# A Nanobody on UPF0251 Protein Mfer_0793: Reading the Interface Side Chain by Side Chain

## The surface being covered

The surface in front of us belongs to the UPF0251 protein Mfer_0793, and it is a mixed one: a stretch of helix, a short strand, and loops that offer greasy patches beside acidic side chains. The binder is a nanobody, a single antibody domain that reaches its target mainly through three loops. Structures and outcomes here are all computed estimates, and only experiments could confirm them.

Target sequence: MPRPRRFRRVIEKPRVKSFGPCPPWATEEVVKMEIEELEAIRLKDYLGMKQEEAAKVMNVSQPTFHRILTSARSKIAEAIIEGKMIVVSGGKYIIEEKKYVCKKCKSEWPEEIKICPVCGCKGILHRGGGRFGRK

Starting nanobody: QVQLQESGGGLVQPGGSLRLSCAASGSIIPRDPVGWYRQAPGKQREPVAISRYGEPPEYAEPVKGRFTISRDNAQNKVYLQMNSLKPEDTAVYYCWLRNLAYRRDSWGQGTQVTVSS

A model of the two together, with the target as the first chain:
């Protein structure tokens, strides 16, 4: 049996799936970005992380991270220069599950919290149990 | 991930000053929010000063004009300059950092500040 391949980890899903010229029907040309490609942009270019540290967040080797990032940057440049729509979809990745939600500000957390770190609210909801689905 | 360690607490007379320091075990990413919280005996932990990327620092009303937060990303440190201290400022002070890469918070162990005659 072949060894299972490690999945690339994505911490934050894209807030929107497409970016492009307005109106969006002004072009039929699309550059397809994978979700882990957008994640690499978020960690390195938006957050300013060192490449080694960003690779650890994504659970990939540094050379793999560099290749993903280089591809992502090229796709963004193509879309901007040639006036194409970017559509974010696909890829092979794992998303860290967010099990807890602040009732007030709706921030989401993978680990149990008693007090929301963003707004100080004590109203923390647990997904898949208790208040959400219980009588 | 990032470990935080506070220092600079102690006993001080009313009207005095203290400078708290928080050392981070790793790089502080410029976009990561950092701050100071405090917890007085029998009370809930409350925010004191928060530094957010691209915004002026935010302070709790009781400390405005008296406390100043600063950060030194090159040295991986966060500071709280506390002037004109009052007995009401007596609390354990905690360094806080929001790691945006993992969407997780880090807290220090706390340092005691006591303001009394």
């Amino acid at each position: 049996m072949p060894r299972p391949r490690r999945f690339r980890r994505v911490i934050e899903k894209p807030r929107v799936k497409s970016f492009g010229p307005c109106p969006p029907w002004a072009t039929e040309e699309v550059v397809k970005m994978e979700i882990e490609e957008l994640e690499a942009i978020r960690l390195k270019d938006y957050l300013g992380m060192k490449q080694e540290e960003a690779a650890k967040v994504m659970n990939v080797s540094q050379p793999t991270f560099h290749r993903i990032l280089t591809s992502a940057r090229s796709k963004i440049a193509e879309a901007i220069i040639e006036g194409k729509m970017i559509v974010v979809s696909g890829g092979k990745y794992i998303i860290e599950e967010k099990k807890y939600v602040c009732k007030k500000c709706k921030s989401e957390w993978p680990e149990e919290i008693k007090i929301c770190p963003v707004c100080g609210c004590k109203g923390i909801l647990h997904r898949g149990g208790g208040r959400f689905g219980r009588k | 991930q990032v470990q935080l360690q506070e220092s600079g607490g102690g006993l001080v007379q009313p009207g005095g000053s203290l400078r708290l320091s928080c050392a981070a075990s790793g790089s502080i990413i410029p976009r990561d929010p950092v701050g100071w919280y405090r917890q007085a005996p029998g009370k809930q932990r409350e925010p004191v000063a928060i530094s957010r990327y691209g915004e002026p620092p935010e302070y709790a009303e009781p400390v405005k004009g008296r406390f100043t937060i600063s950060r030194d990303n090159a040295q991986n440190k966060v500071y709280l300059q506390m002037n004109s201290l009052k007995p009401e400022d007596t609390a354990v002070y905690y360094c806080w950092l929001r790691n945006l890469a993992y969407r997780r918070d880090s807290w220090g162990q706390g340092t005691q500040v006591t303001v009394s005659s």

Residues are numbered sequentially along each chain. In the starting model, the binder's first loop places Ile29 and Arg31 against the target's helix at Tyr46 and Leu47. The third loop does much of the rest. Leu100 and Ala101 use their backbones to hydrogen-bond target Arg42, Tyr102 rests on Val57, and Arg104 forms salt bridges with Glu96 and Glu111. This design is our first reference.

## The third loop, against helix and acids

The first candidate carries three mutations in the binder's third loop: Leu100Ile, Tyr102His and Arg104Leu. It is inferior to the reference by the score, so the reference stays. Before the change, Leu100 covers target Leu47, Tyr102 touches Val57, and Arg104 pairs with two glutamates. The variant has no trustworthy predicted placement, so its new contacts cannot be read. Leucine has no charge to offer Glu96 and Glu111, which may contribute, but the three changes arrive together and the blame cannot be divided.

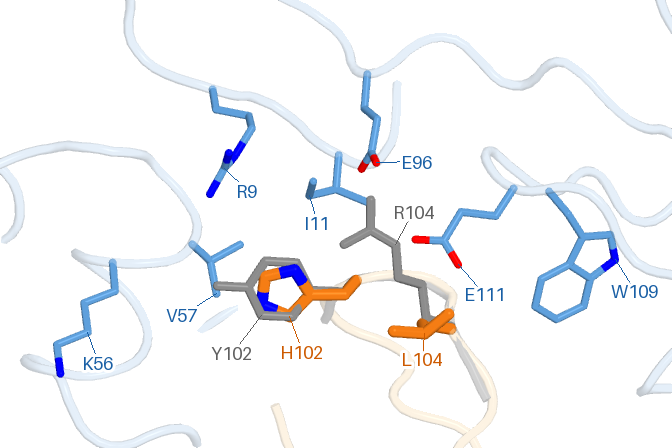
Close-up of Arg104Leu and Tyr102His, the variant laid onto the earlier design's pose, with the old side chains gray, the new ones orange and target residues including Val57, Glu96 and Glu111 blue. Dashes in these pictures mark polar contacts in a single prediction; the description keeps to bonds found in a majority of the models.

The next candidate has a single mutation, Tyr102Phe. It is predicted to impair binding, and the reference is kept. Tyr102 sits on target Val57, and phenylalanine keeps the aromatic ring while dropping the hydroxyl. The loss therefore hints that the hydroxyl matters, although the model shows no hydrogen bond from it and the variant's own placement is uncertain.

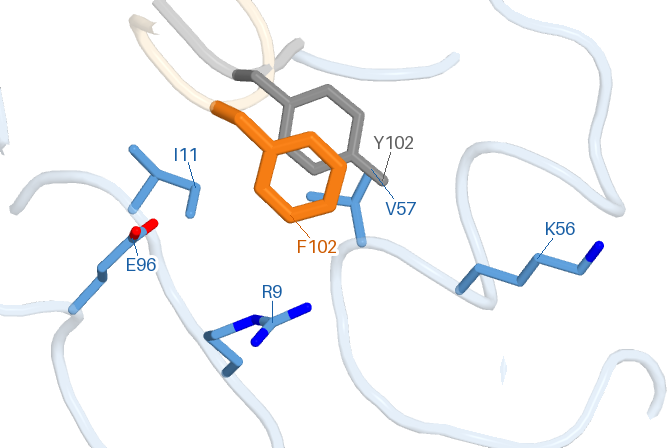
Close-up of Tyr102Phe, with target residues including Ile11, Lys56 and Val57.

## The first loop, along the helix

We move to the binder's first loop with Ser27Glu. This mutation is predicted to be neutral, and the reference does not change. Ser27 makes only slight contact with target Glu53, and the new glutamate makes no lasting contact at all. Two acids would be expected to repel each other, so the new side chain may simply point away, at little cost because there was little to lose.

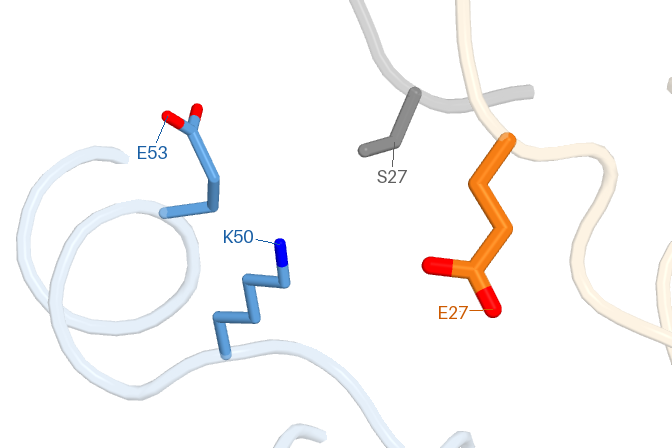
Close-up of Ser27Glu, with target residues Lys50 and Glu53.

Two positions along comes Ile29Ser. The candidate is superior by the score and becomes the new reference. Isoleucine lies against target Leu47 and Met49. Serine gives up Met49 but stays on Leu47, and its side chain hydrogen-bonds that residue's backbone. A small polar group can satisfy an exposed backbone in a way isoleucine cannot, which plausibly helps. Nearby, Ser27 now hydrogen-bonds Glu53.

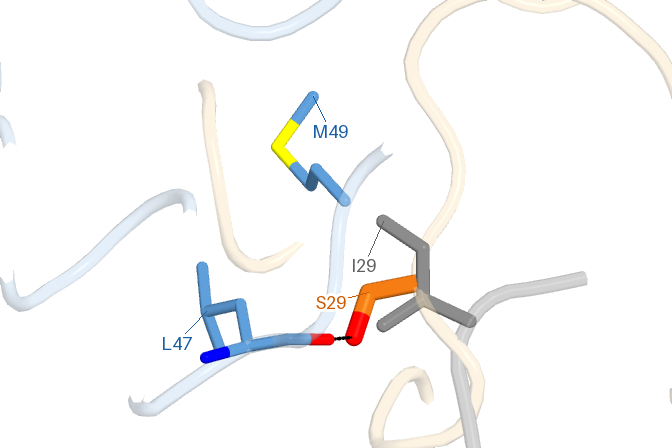
Close-up of Ile29Ser, with target residues Leu47 and Met49.

Then there is Arg31Phe, in the same loop. It is predicted to be strongly deleterious, and the reference holds. The arginine side chain hydrogen-bonds both the backbone and the side chain of target Tyr46, while also lying against Tyr46 and Leu47. Phenylalanine could still offer a greasy surface, but it cannot form those hydrogen bonds, a likely reason for the large drop. The model finds no reliable placement for this variant.

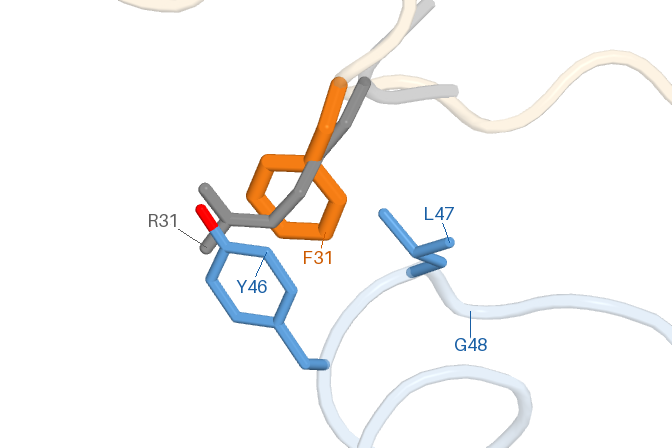
Close-up of Arg31Phe, the variant laid onto the earlier design's pose, with target residues Tyr46, Leu47 and Gly48.

## The third loop, over the strand and its neighbors

Back in the third loop, the candidate is Arg98Tyr. By the score it is far superior, and it becomes the reference. Arg98 lies against target Trp109 and Val118; Tyr98 settles instead on Ile113, Pro117 and Val118. An aromatic ring suits such a nonpolar patch better than a charged side chain does, which is a reasonable inference here. The surroundings shift too: Trp96 now meets Pro117 and Arg52 meets Cys119, while Asp105 leaves Trp109 and Pro117.

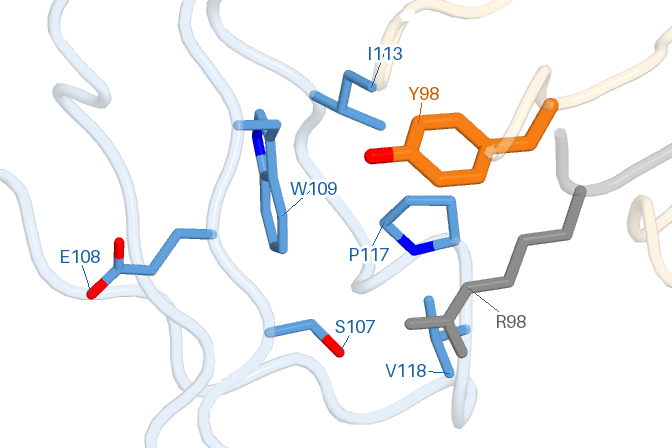
Close-up of Arg98Tyr, with target residues including Trp109, Ile113, Pro117 and Val118.

The following candidate combines Ser29Asn, Pro57Ile and Arg104Thr. It is inferior by the score, so nothing is carried forward. Asn29 loses the hydrogen bond to the backbone of Leu47 and hardly reaches that residue. Position 57 has no steady target contact before or after. Thr104 no longer reaches Glu96, Glu111 or Pro110. Lost charge pairing is a plausible contributor, but this candidate alone cannot separate it from the change at 29.

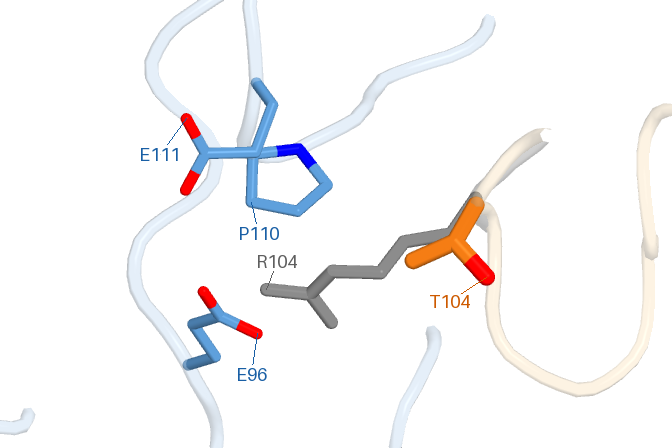
Close-up of Arg104Thr, with target residues Glu96, Pro110 and Glu111.

Arg104Thr now appears by itself. Alone, the mutation is still predicted to impair binding, and the reference remains. Threonine is short and uncharged, so both salt bridges disappear along with the contact to Pro110. Tyr98 also trades Ile113 for Trp109. With the change isolated, the simplest inference is that this acidic spot wants a positive charge.

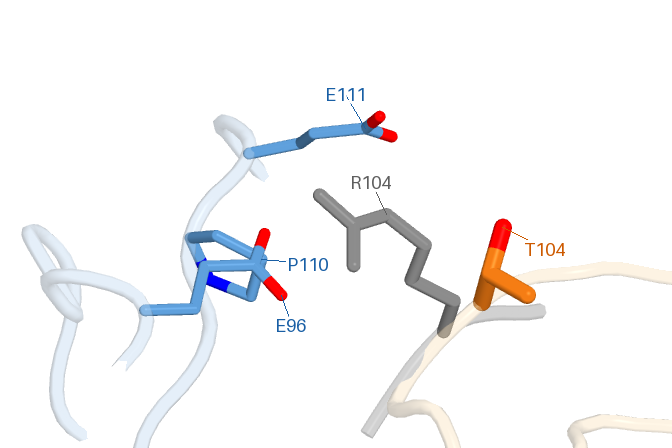
Close-up of Arg104Thr on its own, with target residues Glu96, Pro110 and Glu111.

## Around Glu12 and Arg42

Next comes another trio: Ser29Tyr, Leu100Ala and Arg103Tyr. The candidate is far inferior by the score, and the reference is unchanged. Tyr29 moves to Gly48 and Met49 and hydrogen-bonds Glu53. Ala100 keeps its backbone hydrogen bond to Arg42 and its contact with Leu47, though with a smaller side chain. Tyr103 hydrogen-bonds Glu12 but gives up the salt bridge Arg103 makes there. Many contacts survive, so the size of the drop is not fully explained, and no single mutation can be blamed.

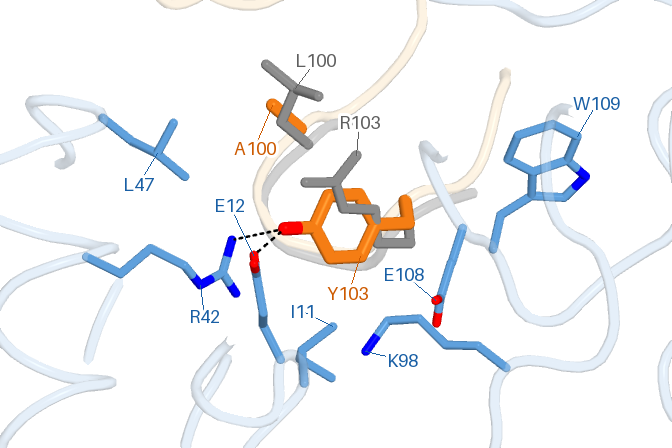
Close-up of Arg103Tyr and Leu100Ala, with target residues including Ile11, Glu12, Arg42 and Leu47.

Arg103Tyr is then taken alone. It is predicted to be deleterious, and the reference stays in place. Tyr103 keeps Ile11 and Trp109, adds Lys98, and hydrogen-bonds Glu12. It also removes a positive charge that sat close to target Arg42. Even so the candidate falls behind, which suggests that a full charge facing Glu12 is worth more than the hydrogen bond that replaces it. Trp96 loses Pro117 as well, and Tyr98 loses Val118.

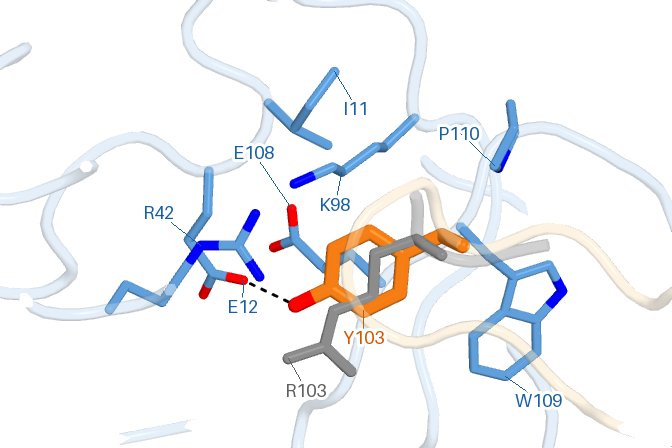
Close-up of Arg103Tyr on its own, with target residues including Ile11, Glu12, Lys98 and Trp109.

A neighbor in the loop gives us Asn99Asp. By the score, this candidate is inferior, and we keep the reference. Neither asparagine nor aspartate touches the target steadily. Contacts elsewhere rearrange: Trp96 leaves Pro117, Tyr98 swaps Ile113 for Trp109, and Ser27 exchanges its hydrogen bond to Glu53 for simple packing. Why an added negative charge here should cause this, the contacts do not say.

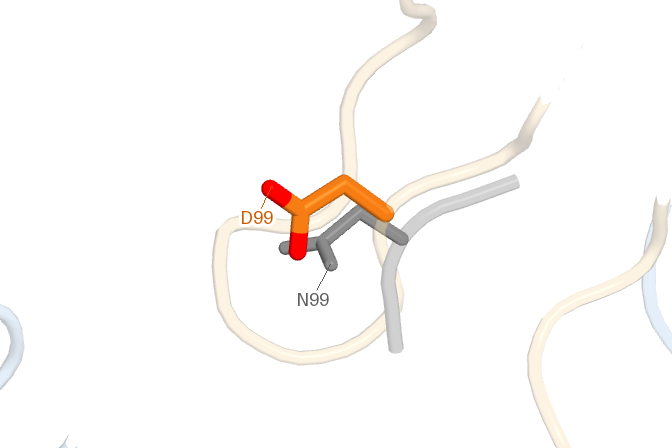
Close-up of Asn99Asp, with no target residue close enough to be drawn.

## The second loop, and back to the first

The second loop contributes Arg52Asn. The mutation is predicted to impair binding severely, and the reference stands. Arg52 lies against target Cys119, and its side chain hydrogen-bonds the backbone of Val118. Asparagine is polar but shorter and uncharged, so it may fail to reach both. The variant lacks a dependable placement, which leaves that an inference.

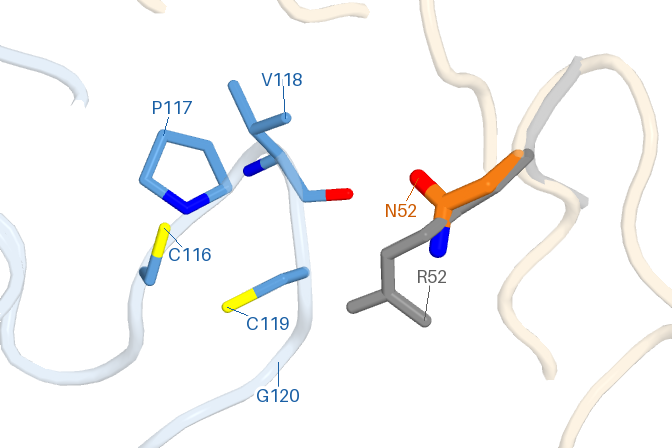
Close-up of Arg52Asn, the variant laid onto the earlier design's pose, with target residues including Pro117, Val118 and Cys119.

Another combination follows: Gly26Arg, Ser29Thr and Leu100Met. This candidate is superior by the score and becomes the reference. Arg26 makes only slight contact with Glu53, as Gly26 did. Thr29 stays on Leu47 but loses the hydrogen bond to its backbone. Met100 keeps the backbone hydrogen bond to Arg42 and the contact with Leu47, and adds Val118. That extra nonpolar contact may help, but the gain belongs to the trio.

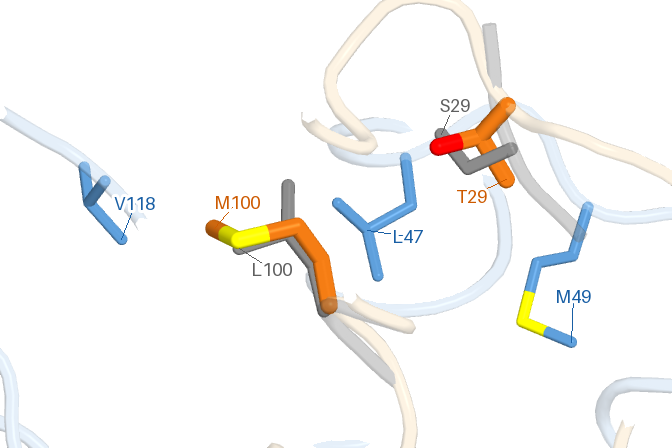
Close-up of Leu100Met and Ser29Thr, with target residues Leu47, Met49 and Val118.

On this new background, Arg52Asn is tried again. Once more it is far inferior by the score, and the reference is retained. This time Arg52 shows only its contact with Cys119, without the hydrogen bond to Val118, yet losing the arginine remains very costly. The long side chain seems to matter beyond that one hydrogen bond, though the variant's placement is again unreliable.

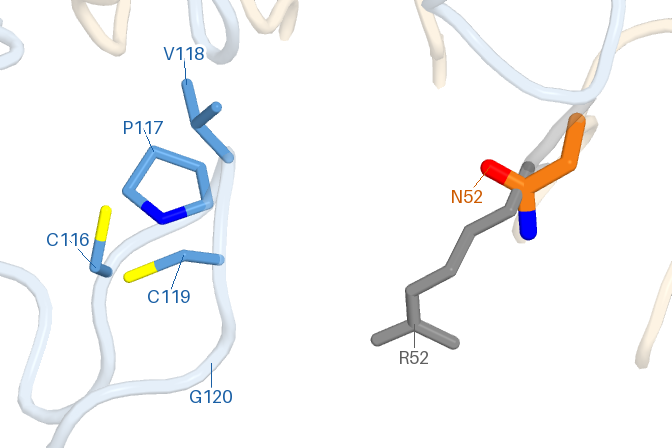
Close-up of Arg52Asn on the newer background, with target residues including Pro117, Val118 and Cys119.

The candidate after that is Thr29Tyr. It is predicted to be neutral, so the reference is not replaced. Tyr29 leaves Leu47 for Gly48, Met49 and Glu53, and hydrogen-bonds both Glu53 and the backbone of Lys50. Meanwhile Ser27 loses its backbone hydrogen bond to Glu53. Gains and losses may roughly cancel.

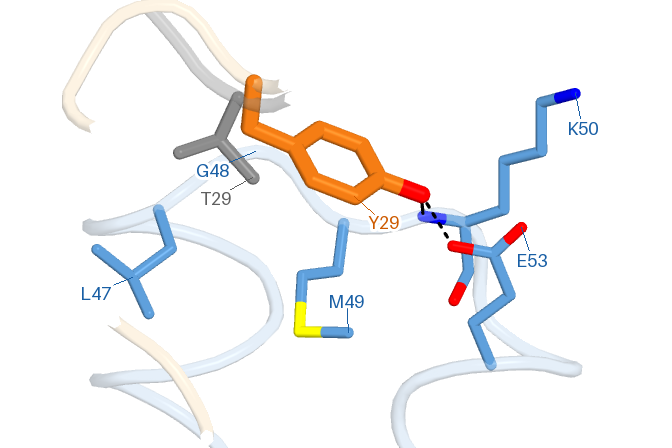
Close-up of Thr29Tyr, with target residues including Met49, Lys50 and Glu53.

## The whole interface

The best design overall is the one carrying Gly26Arg, Ile29Thr, Arg98Tyr and Leu100Met relative to the start. It is far superior to the starting design by the score, and its modelled interface is a confident one.

Final nanobody: QVQLQESGGGLVQPGGSLRLSCAASRSITPRDPVGWYRQAPGKQREPVAISRYGEPPEYAEPVKGRFTISRDNAQNKVYLQMNSLKPEDTAVYYCWLYNMAYRRDSWGQGTQVTVSS

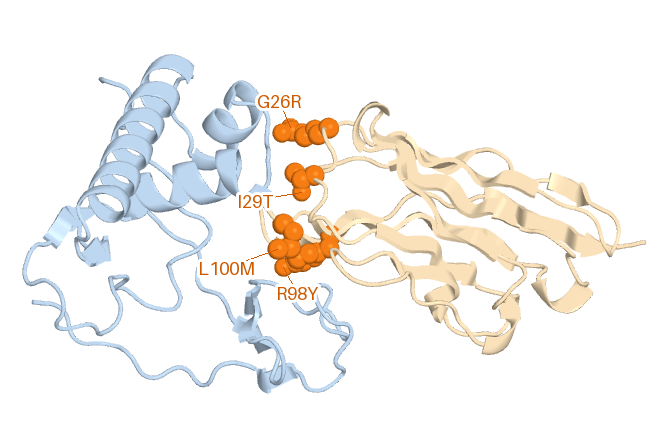
The whole final complex, target pale blue and binder pale orange, with the side chains that differ from the start shown as orange spheres.

## What this target wants from a binder

The predictions favor arginine at four binder positions, each facing its own feature. Arg31 serves Tyr46, Arg52 reaches the loop at Cys119, Arg103 pairs with Glu12, and Arg104 pairs with Glu96 and Glu111. Single replacements at all four lose ground, most heavily at 31 and 52. A polar or aromatic stand-in is not enough in the cases tried.

Positive charge is not welcome everywhere, though. At 98, facing Ile113 and Pro117, the predictions clearly favor tyrosine over arginine. At 102, beside Val57, they favor tyrosine over phenylalanine, so the hydroxyl is worth keeping.

Position 100 appears to suit a flexible nonpolar side chain such as methionine, but every change there came with others. Position 29 is tolerant: serine improves on isoleucine, and threonine and tyrosine score alike. Position 27 matters little in the one test it had.

What to avoid, then, is trimming the arginines that face acids or Tyr46, and placing aspartate at 99, even though the contacts leave that last penalty unexplained.